Fitting an antibody to a ComEA family protein

The surface this antibody covers is a patchwork of helices and loops, rich in charged side chains and dotted with small hydrophobic ones. It belongs to a ComEA family DNA-binding protein from Actinomycetes, possibly just one domain of it. Every structure and change in binding described here is predicted, not measured.

The target sequence: RARPARPTTGPAAGAGGGAGGSRPGTVNINTANAAALDQLPGVGPVTAEKIIAWRTQHGKFTRVDQLREVDGIGAKSYERMKDSVTVG

The starting antibody Fv: VH: EVQLVESGGVVVQPGGSLRLSCAASGFTLSDYTTSWVRQAPGKGLEWVSLIYPGGGITYYADSVKGRFTISRDNSKNSLYLQMSSLRAEDTALYYCASRRLYRERGSYYEKEVWGKGTTVTVSS VL: DIQMTQSPSSLSASVGDRVTITCQASQVIVDTLNWYQQKPGKAPKLLIYDADILQTGVPSRFSGSGSGTDFTFTISSLQPEDIATYYCQQLNDFPYTFGPGTKVDIK

Structure prediction before any mutation:
């Protein structure tokens, strides 16, 4: 299945800043459904399923860098999304 | 000693069934993503199937969907591939391979373990 | 399915030569691409993961680069023990397809 290039959202998209990981505009990787995860940079339907599979097996993510442990999320993919996510 | 050992490969008739086993020692298989990968004589590598840690999530190559079932028995630290409706093109050396990304001193490292394979021959 | 191609299908080079193998994906993958070495009668050995990260214990003469659809694997100075078939594999989308392999020989 072809995976089209994903357009970036506006300048405020994925901007987590300041005091922590629970800022507006971030995706909670422990509670988000597949559609919400699919909106992350570099995440399509297959990778969204892998994120859900990981948290199902491990209970929950306790750090955002655990996304690196998800099959299909490499170092560069993680760097692109790390400021758009939170564990809650 | 970290090891994967495949077994169960034999000569089988077209249309037949066969179960392959892959036993892990030295590590807990359920912490790893484990795949079956096959290689036909003189050919390249072909990914066949995968099971995630915990065993509830599985994936298959299109060429084997509906005919092969991957499963894991954690009490035996073993992985299985149940094959049915076997065809000549399923003739291959079947490897199991486990992989996990782990963290040590703040850095991530890949761990990957392969067995030596077990040969399936589908022949009339 | 993401189809993977490799070029060349085979090559012969002298000890000390720089060897370059390319791998192309039919769809964009970011960096979830592995390179494997397989010697006759042996299981594949992971050399490079995530396009450019060297596996622990693999000699530094091996390297990888690329993103998107075009990936390159390089042996900076070919050694006799590097005679093998090399495969790329994408881990972006199921099925996790391998390339067809590149056979490397010493002339």
């Amino acid at each position: 299945r072809a995976r089209p290039a994903r357009p970036t959202t506006g300048p405020a998209a994925g901007a987590g800043g300041g005091a922590g990981g629970s800022r507006p505009g971030t995706v909670n990787i422990n509670t988000a459904n597949a559609a919400a995860l699919d909106q992350l940079p570099g995440v399509g339907p297959v990778t969204a399923e892998k994120i859900i599979a990981w948290r199902t097996q491990h209970g929950k993510f306790t750090r955002v860098d655990q996304l690196r442990e998800v099959d299909g999320i490499g170092a560069k993919s993680y760097e692109r999304m790390k400021d758009s996510v939170t564990v809650g | 000693e970290v090891q994967l050992v495949e077994s169960g490969g034999v000569v089988v008739q077209p249309g037949g069934s066969l179960r392959l086993s892959c036993a892990a020692s030295g590590f807990t298989l359920s912490d790893y993503t484990t795949s079956w990968v096959r290689q036909a004589p003189g050919k390249g590598l072909e990914w066949v199937s995968l099971i995630y840690p915990g065993g509830g999530i599985t994936y298959y190559a299109d060429s084997v969907k509906g005919r092969f079932t991957i499963s894991r028995d954690n009490s035996k630290n073993s992985l299985y591939l149940q094959m049915s409706s076997l065809r000549a093109e399923d003739t291959a050396l079947y490897y199991c391979a486990s992989r996990r990304l782990y963290r040590e001193r703040g850095s991530y490292y890949e761990k990957e373990v392969w067995g030596k394979g077990t040969t399936v021959t589908v022949s009339s | 399915d993401i189809q993977m191609t490799q070029s060349p299908s085979s090559l012969s080079a002298s000890v000390g030569d720089r060897v370059t193998i390319t791998c192309q994906a039919s769809q964009v993958i970011v960096d979830t691409l592995n390179w494997y070495q397989q010697k006759p009668g042996k299981a594949p050995k992971l050399l490079i993961y995530d396009a450019d990260i060297l596996q622990t214990g693999v000699p530094s003469r091996f390297s990888g680069s690329g993103s998107g659809t075009d990936f390159t694997f390089t042996i900076s100075s070919l050694q006799p023990e590097d005679i093998a078939t090399y495969y790329c594999q994408q881990l972006n989308d199921f099925p996790y397809t391998f390339g067809p392999g590149t056979k490397v020989d010493i002339k």

Numbering runs sequentially along each chain. Antibody residues are marked heavy or light, and unmarked residues belong to the target. Each mutant is built from, and compared with, the best design so far, called the incumbent.

What does tryptophan in place of light Tyr96 do to binding? Result: it weakens predicted binding. This CDR-L3 tyrosine rests against Lys50 and Asp71 and hydrogen bonds to both. Tryptophan is bulkier and lacks the hydroxyl, which may spoil that arrangement, though the mutant cannot be placed reliably.

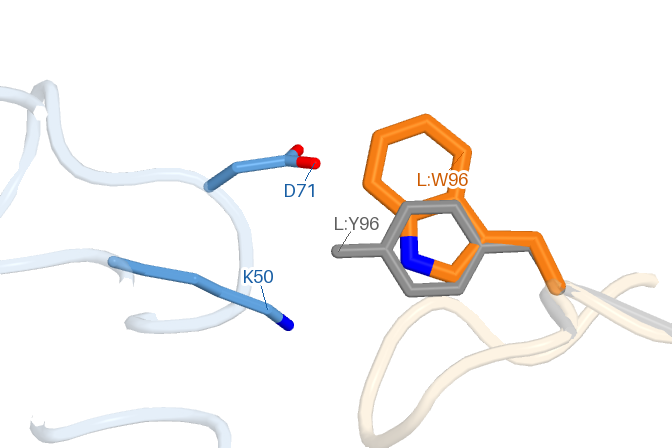
Tryptophan (orange) in place of light Tyr96 (gray), overlaid on the earlier pose, with target Lys50 and Asp71 in blue. Dashes in these pictures mark polar contacts in a single prediction; the description keeps to bonds found in a majority of the models.

What's the verdict on lysine in place of heavy Tyr108? Result: unfavorable, with far weaker binding expected. The CDR-H3 ring lies against Asp65, Arg68 and Glu69 and hydrogen bonds to the Asp65 backbone. The mutant's pose is uncertain, but a positive charge apparently cannot replace the ring, even near two acids.

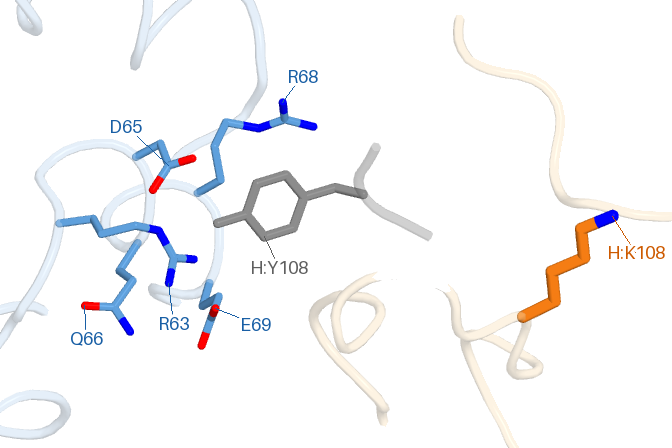
Lysine in place of heavy Tyr108, overlaid on the earlier pose near Asp65, Arg68 and Glu69.

Does binding rise with glycine in place of heavy Leu101? Result: no, it is predicted to fall. This CDR-H3 leucine leans on Arg68 and Glu69. No dependable pose emerges with glycine, which removes the side chain and may also loosen the loop.

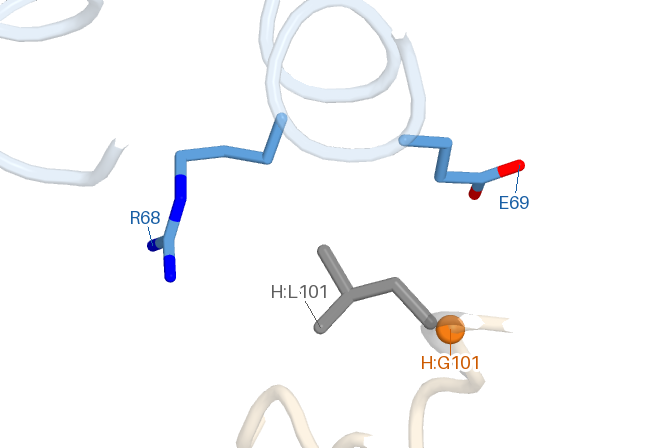
Glycine in place of heavy Leu101, overlaid on the earlier pose beside Arg68 and Glu69.

Does a mutant with tyrosine in place of heavy Thr33 and aspartate in place of heavy Tyr52 outperform the incumbent? Result: yes, modelled binding improves, and both edits stay. In CDR-H1, threonine makes no lasting contact, whereas tyrosine meets Val70 and Asp71 and hydrogen bonds to the Asp71 backbone. In CDR-H2, a ring touching Lys50, Ala53 and Asp71 gives way to an aspartate that only grazes Ala53.

Elsewhere, the heavy Ser30 backbone bonds to Gln57, heavy Ile57 reaches Glu49 and heavy Tyr59 reaches Val46, while light Thr32 loses Ile73. Neither edit can be credited alone.

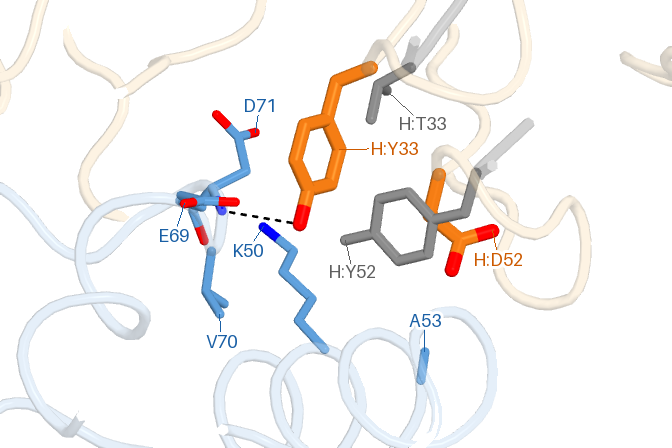
Tyrosine in place of heavy Thr33 and aspartate in place of heavy Tyr52, with Lys50, Ala53, Val70 and Asp71.

What does arginine in place of heavy Tyr33 do? Result: it weakens computed binding. Arginine forms a salt bridge with Asp71 but gives up the backbone hydrogen bond and Val70. The contacts just gained by heavy Ser30, heavy Ile57 and heavy Tyr59 also vanish, suggesting that the ring helps seat its neighbors.

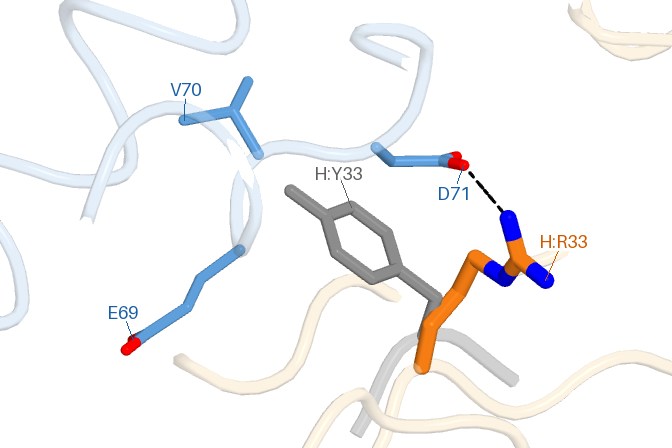
Arginine in place of heavy Tyr33, beside Glu69, Val70 and Asp71.

What's the verdict on lysine in place of heavy Ile57? Result: unfavorable, with weaker predicted binding. This CDR-H2 isoleucine nestles against Glu49 and Ala53. Lysine could in principle pair with Glu49, but the antibody adopts a different pose, with lysine against Ala35. The original spot seems to prefer a nonpolar side chain.

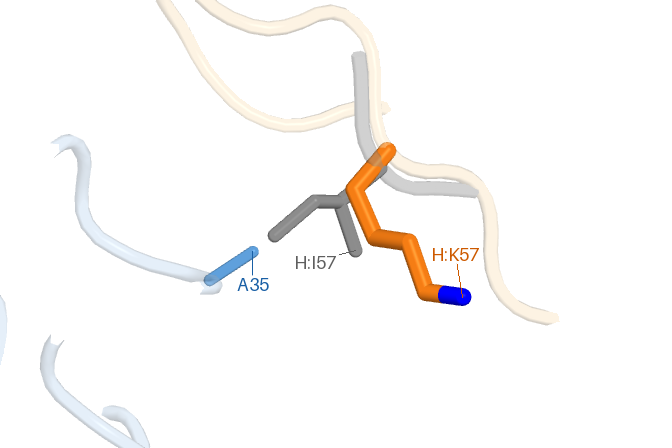
Lysine in place of heavy Ile57 near Ala35, with the old binder overlaid on the new pose.

Does binding rise with asparagine in place of light Asp93 and arginine in place of light Tyr96? Result: no, it is expected to fall. In CDR-L3, asparagine loses the aspartate's faint touch on Arg1. Arginine trades hydrogen bonds to Lys50 and Asp71 for a salt bridge with Asp71, bringing its positive charge close to that of Lys50. Heavy Tyr108 gains a hydrogen bond to Asp65, while heavy Tyr33 loses Val70.

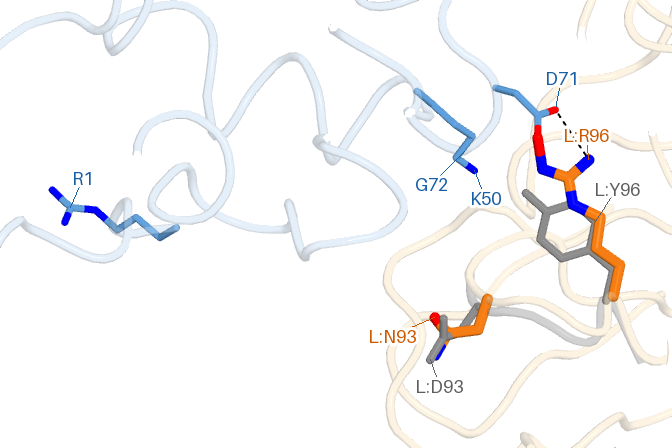
Asparagine in place of light Asp93 and arginine in place of light Tyr96, with Arg1, Lys50 and Asp71.

Does arginine in place of light Tyr96, alone, outperform the incumbent? Result: no, it is predicted to underperform. The salt bridge, the neighboring like charges and the lost Val70 contact all recur. Tyrosine's neutral hydroxyl, able to donate and accept hydrogen bonds, probably suits a site between opposite charges better.

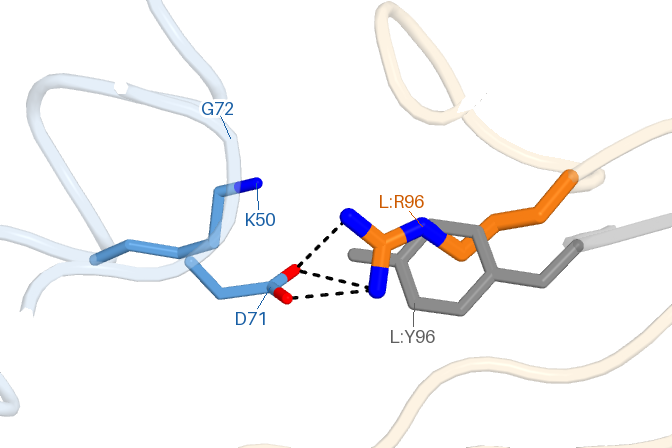
Arginine in place of light Tyr96, beside Lys50, Asp71 and Gly72.

What does methionine in place of light Phe94 do? Result: it strengthens predicted binding and is kept. The CDR-L3 phenylalanine presses on Val46 and Lys50, whereas methionine only brushes them, and heavy Tyr33 loses Val70. These contacts do not explain the gain.

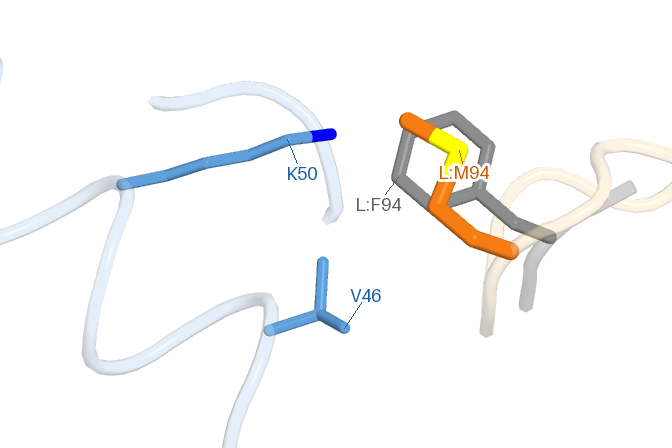
Methionine in place of light Phe94, beside Val46 and Lys50.

What's the verdict on leucine in place of heavy Ile57? Result: favorable, with stronger modelled binding and a new incumbent. Leucine retains Glu49 and Ala53 and adds Lys50. Moving the branch one carbon outward plausibly fits the hydrocarbon parts of these helix residues better.

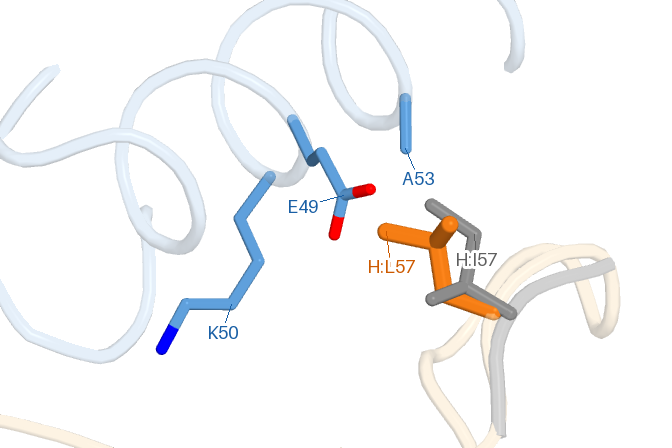
Leucine in place of heavy Ile57, beside Glu49, Lys50 and Ala53.

Does binding rise with asparagine in place of heavy Leu57 and glutamine in place of light Asp50? Result: no, computed binding falls sharply. The first edit puts a polar group where leucine covers Glu49, Lys50 and Ala53. The second removes a CDR-L2 acid that pairs with Arg68, touches Gly74 and hydrogen bonds to the Ala75 backbone. The mutant has no trustworthy pose, and either edit could be responsible.

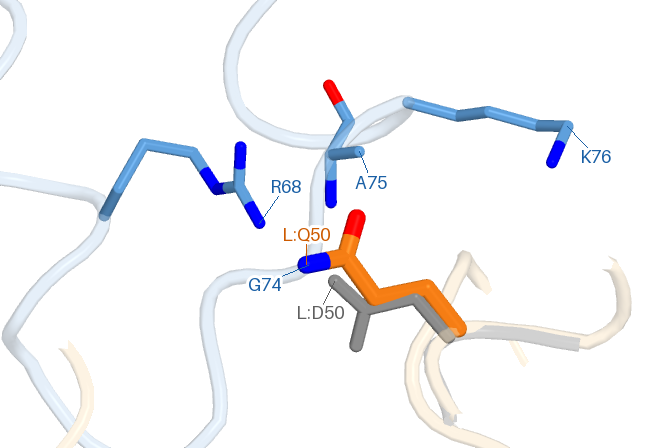
Glutamine in place of light Asp50, overlaid on the earlier pose near Arg68, Gly74 and Ala75.

Does methionine in place of heavy Arg103 outperform the incumbent? Result: no, it is predicted to do far worse. The CDR-H3 arginine lies against Arg63 despite their like charges. Methionine instead meets Trp54, Gln57 and His58 as the pose shifts. Light Asp31 loses Gly74 and its bond to the Ala75 backbone, and light Thr32 loses Gly72, so the arginine may help keep both chains in register.

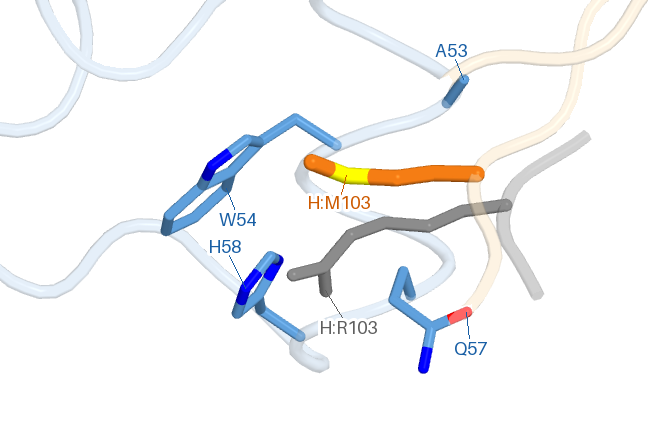
Methionine in place of heavy Arg103 near Trp54, Gln57 and His58, with the old binder overlaid on the new pose.

What does methionine in place of light Tyr96 do? Result: it greatly weakens expected binding. Methionine merely skims Lys50 and Asp71, with neither of tyrosine's hydrogen bonds. Aromatic, charged and nonpolar replacements have now all lost ground here, pointing to the value of the hydroxyl-bearing ring.

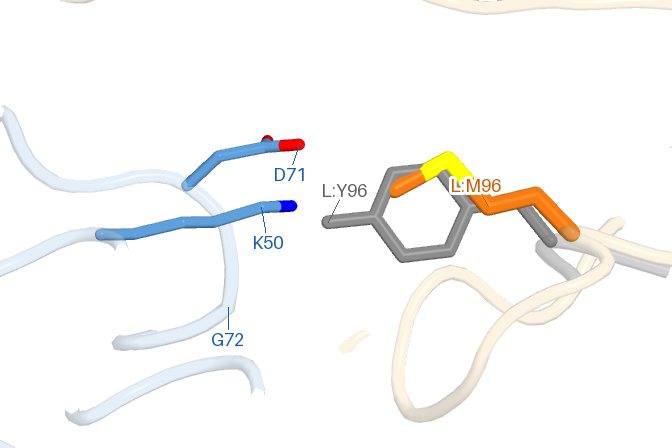
Methionine in place of light Tyr96, beside Lys50, Asp71 and Gly72.

What's the verdict on alanine in place of heavy Asp52 and arginine in place of heavy Tyr59? Result: unfavorable, with much weaker predicted binding. In CDR-H2, alanine gives up a marginal contact with Ala53. Arginine replaces tyrosine's hydrogen bond to Glu49 with a salt bridge but abandons Val46, and heavy Ser30 loses its bond to Gln57. The charge pair apparently cannot cover the combined losses.

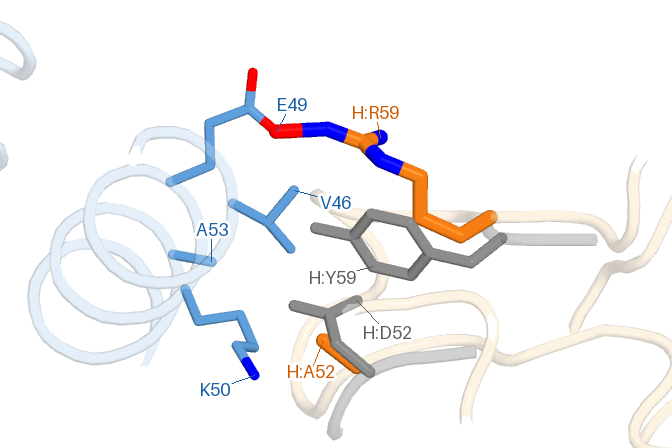
Alanine in place of heavy Asp52 and arginine in place of heavy Tyr59, with Val46, Glu49 and Ala53.

Does binding rise with tyrosine in place of light Leu91 and glycine in place of light Asn92? Result: yes, it is predicted to rise, and both edits carry forward. Leucine grazes Asp71 and Gly72, tyrosine grazes only Gly72, and neither asparagine nor glycine holds a steady contact. The contacts offer no explanation, though a change in CDR-L3 shape is possible.

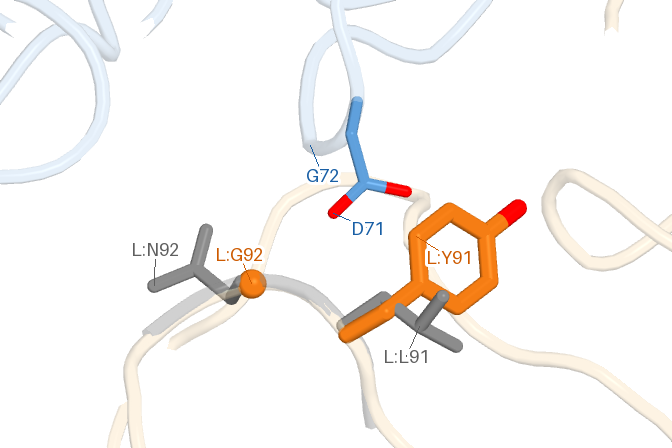
Tyrosine in place of light Leu91 and glycine in place of light Asn92, with Asp71 and Gly72.

Does a mutant with threonine in place of heavy Arg103 and tyrosine in place of light Asp31 outperform the incumbent? Result: no, its modelled binding is far weaker. The CDR-L1 aspartate touches Gly74 and Lys76 and hydrogen bonds to Ser77 and the backbones of Ala75 and Lys76, a network tyrosine is unlikely to reproduce. The arginine resting on Arg63 goes too. The pose is unresolved, and the two effects cannot be separated.

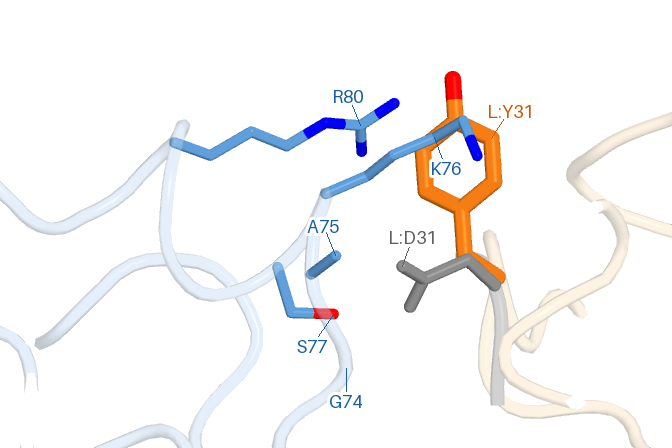
Tyrosine in place of light Asp31, overlaid on the earlier pose near Ala75, Lys76 and Ser77.

What does asparagine in place of heavy Tyr59 do? Result: it weakens predicted binding. Tyrosine spreads across Val46, Glu49 and Lys50 and hydrogen bonds to Glu49. Asparagine scarcely reaches Val46 and Lys50 and loses that bond, presumably because it is too short.

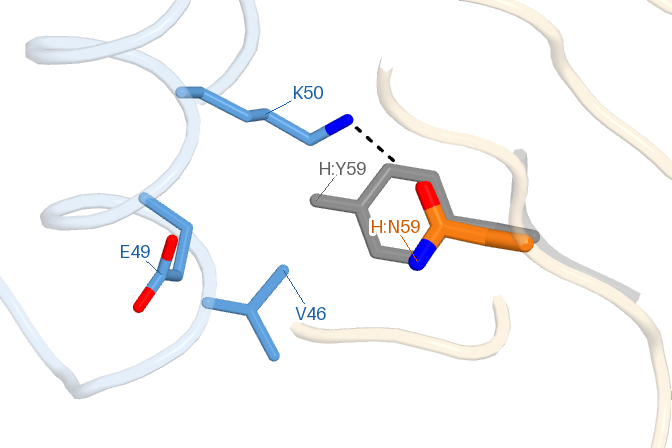
Asparagine in place of heavy Tyr59, beside Val46, Glu49 and Lys50.

The best design overall carries heavy Tyr33, heavy Asp52, heavy Leu57, light Tyr91, light Gly92 and light Met94. Its interface is modelled with confidence, and it is predicted to bind far better than the starting antibody.

Its sequence: VH: EVQLVESGGVVVQPGGSLRLSCAASGFTLSDYYTSWVRQAPGKGLEWVSLIDPGGGLTYYADSVKGRFTISRDNSKNSLYLQMSSLRAEDTALYYCASRRLYRERGSYYEKEVWGKGTTVTVSS VL: DIQMTQSPSSLSASVGDRVTITCQASQVIVDTLNWYQQKPGKAPKLLIYDADILQTGVPSRFSGSGSGTDFTFTISSLQPEDIATYYCQQYGDMPYTFGPGTKVDIK

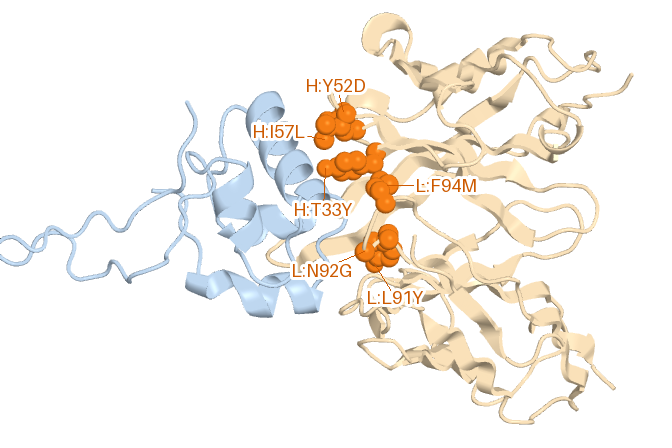
The final complex, with the target pale blue, the antibody pale orange and side chains that differ from the start as orange spheres.

So what does this target want? The predictions favor tyrosines that combine packing with hydrogen bonds: light Tyr96 between Lys50 and Asp71, heavy Tyr33 at Asp71, heavy Tyr59 across Val46 and Glu49, and heavy Tyr108 along Asp65, Arg68 and Glu69. They also favor nonpolar side chains, with heavy Leu57 by Ala53, heavy Leu101 on Arg68 and light Met94 at Val46. Light Asp31 and light Asp50 supply small acids for the backbone around Ala75 and look worth keeping, although neither is tested alone.

The predictions discourage shrinking the side chains at heavy 59 and heavy 101, or removing heavy Arg103 merely because it sits near a like charge. Above all, they discourage trading a well-packed side chain for lysine or arginine: even on this highly charged surface, the new salt bridges do not repay what is given up.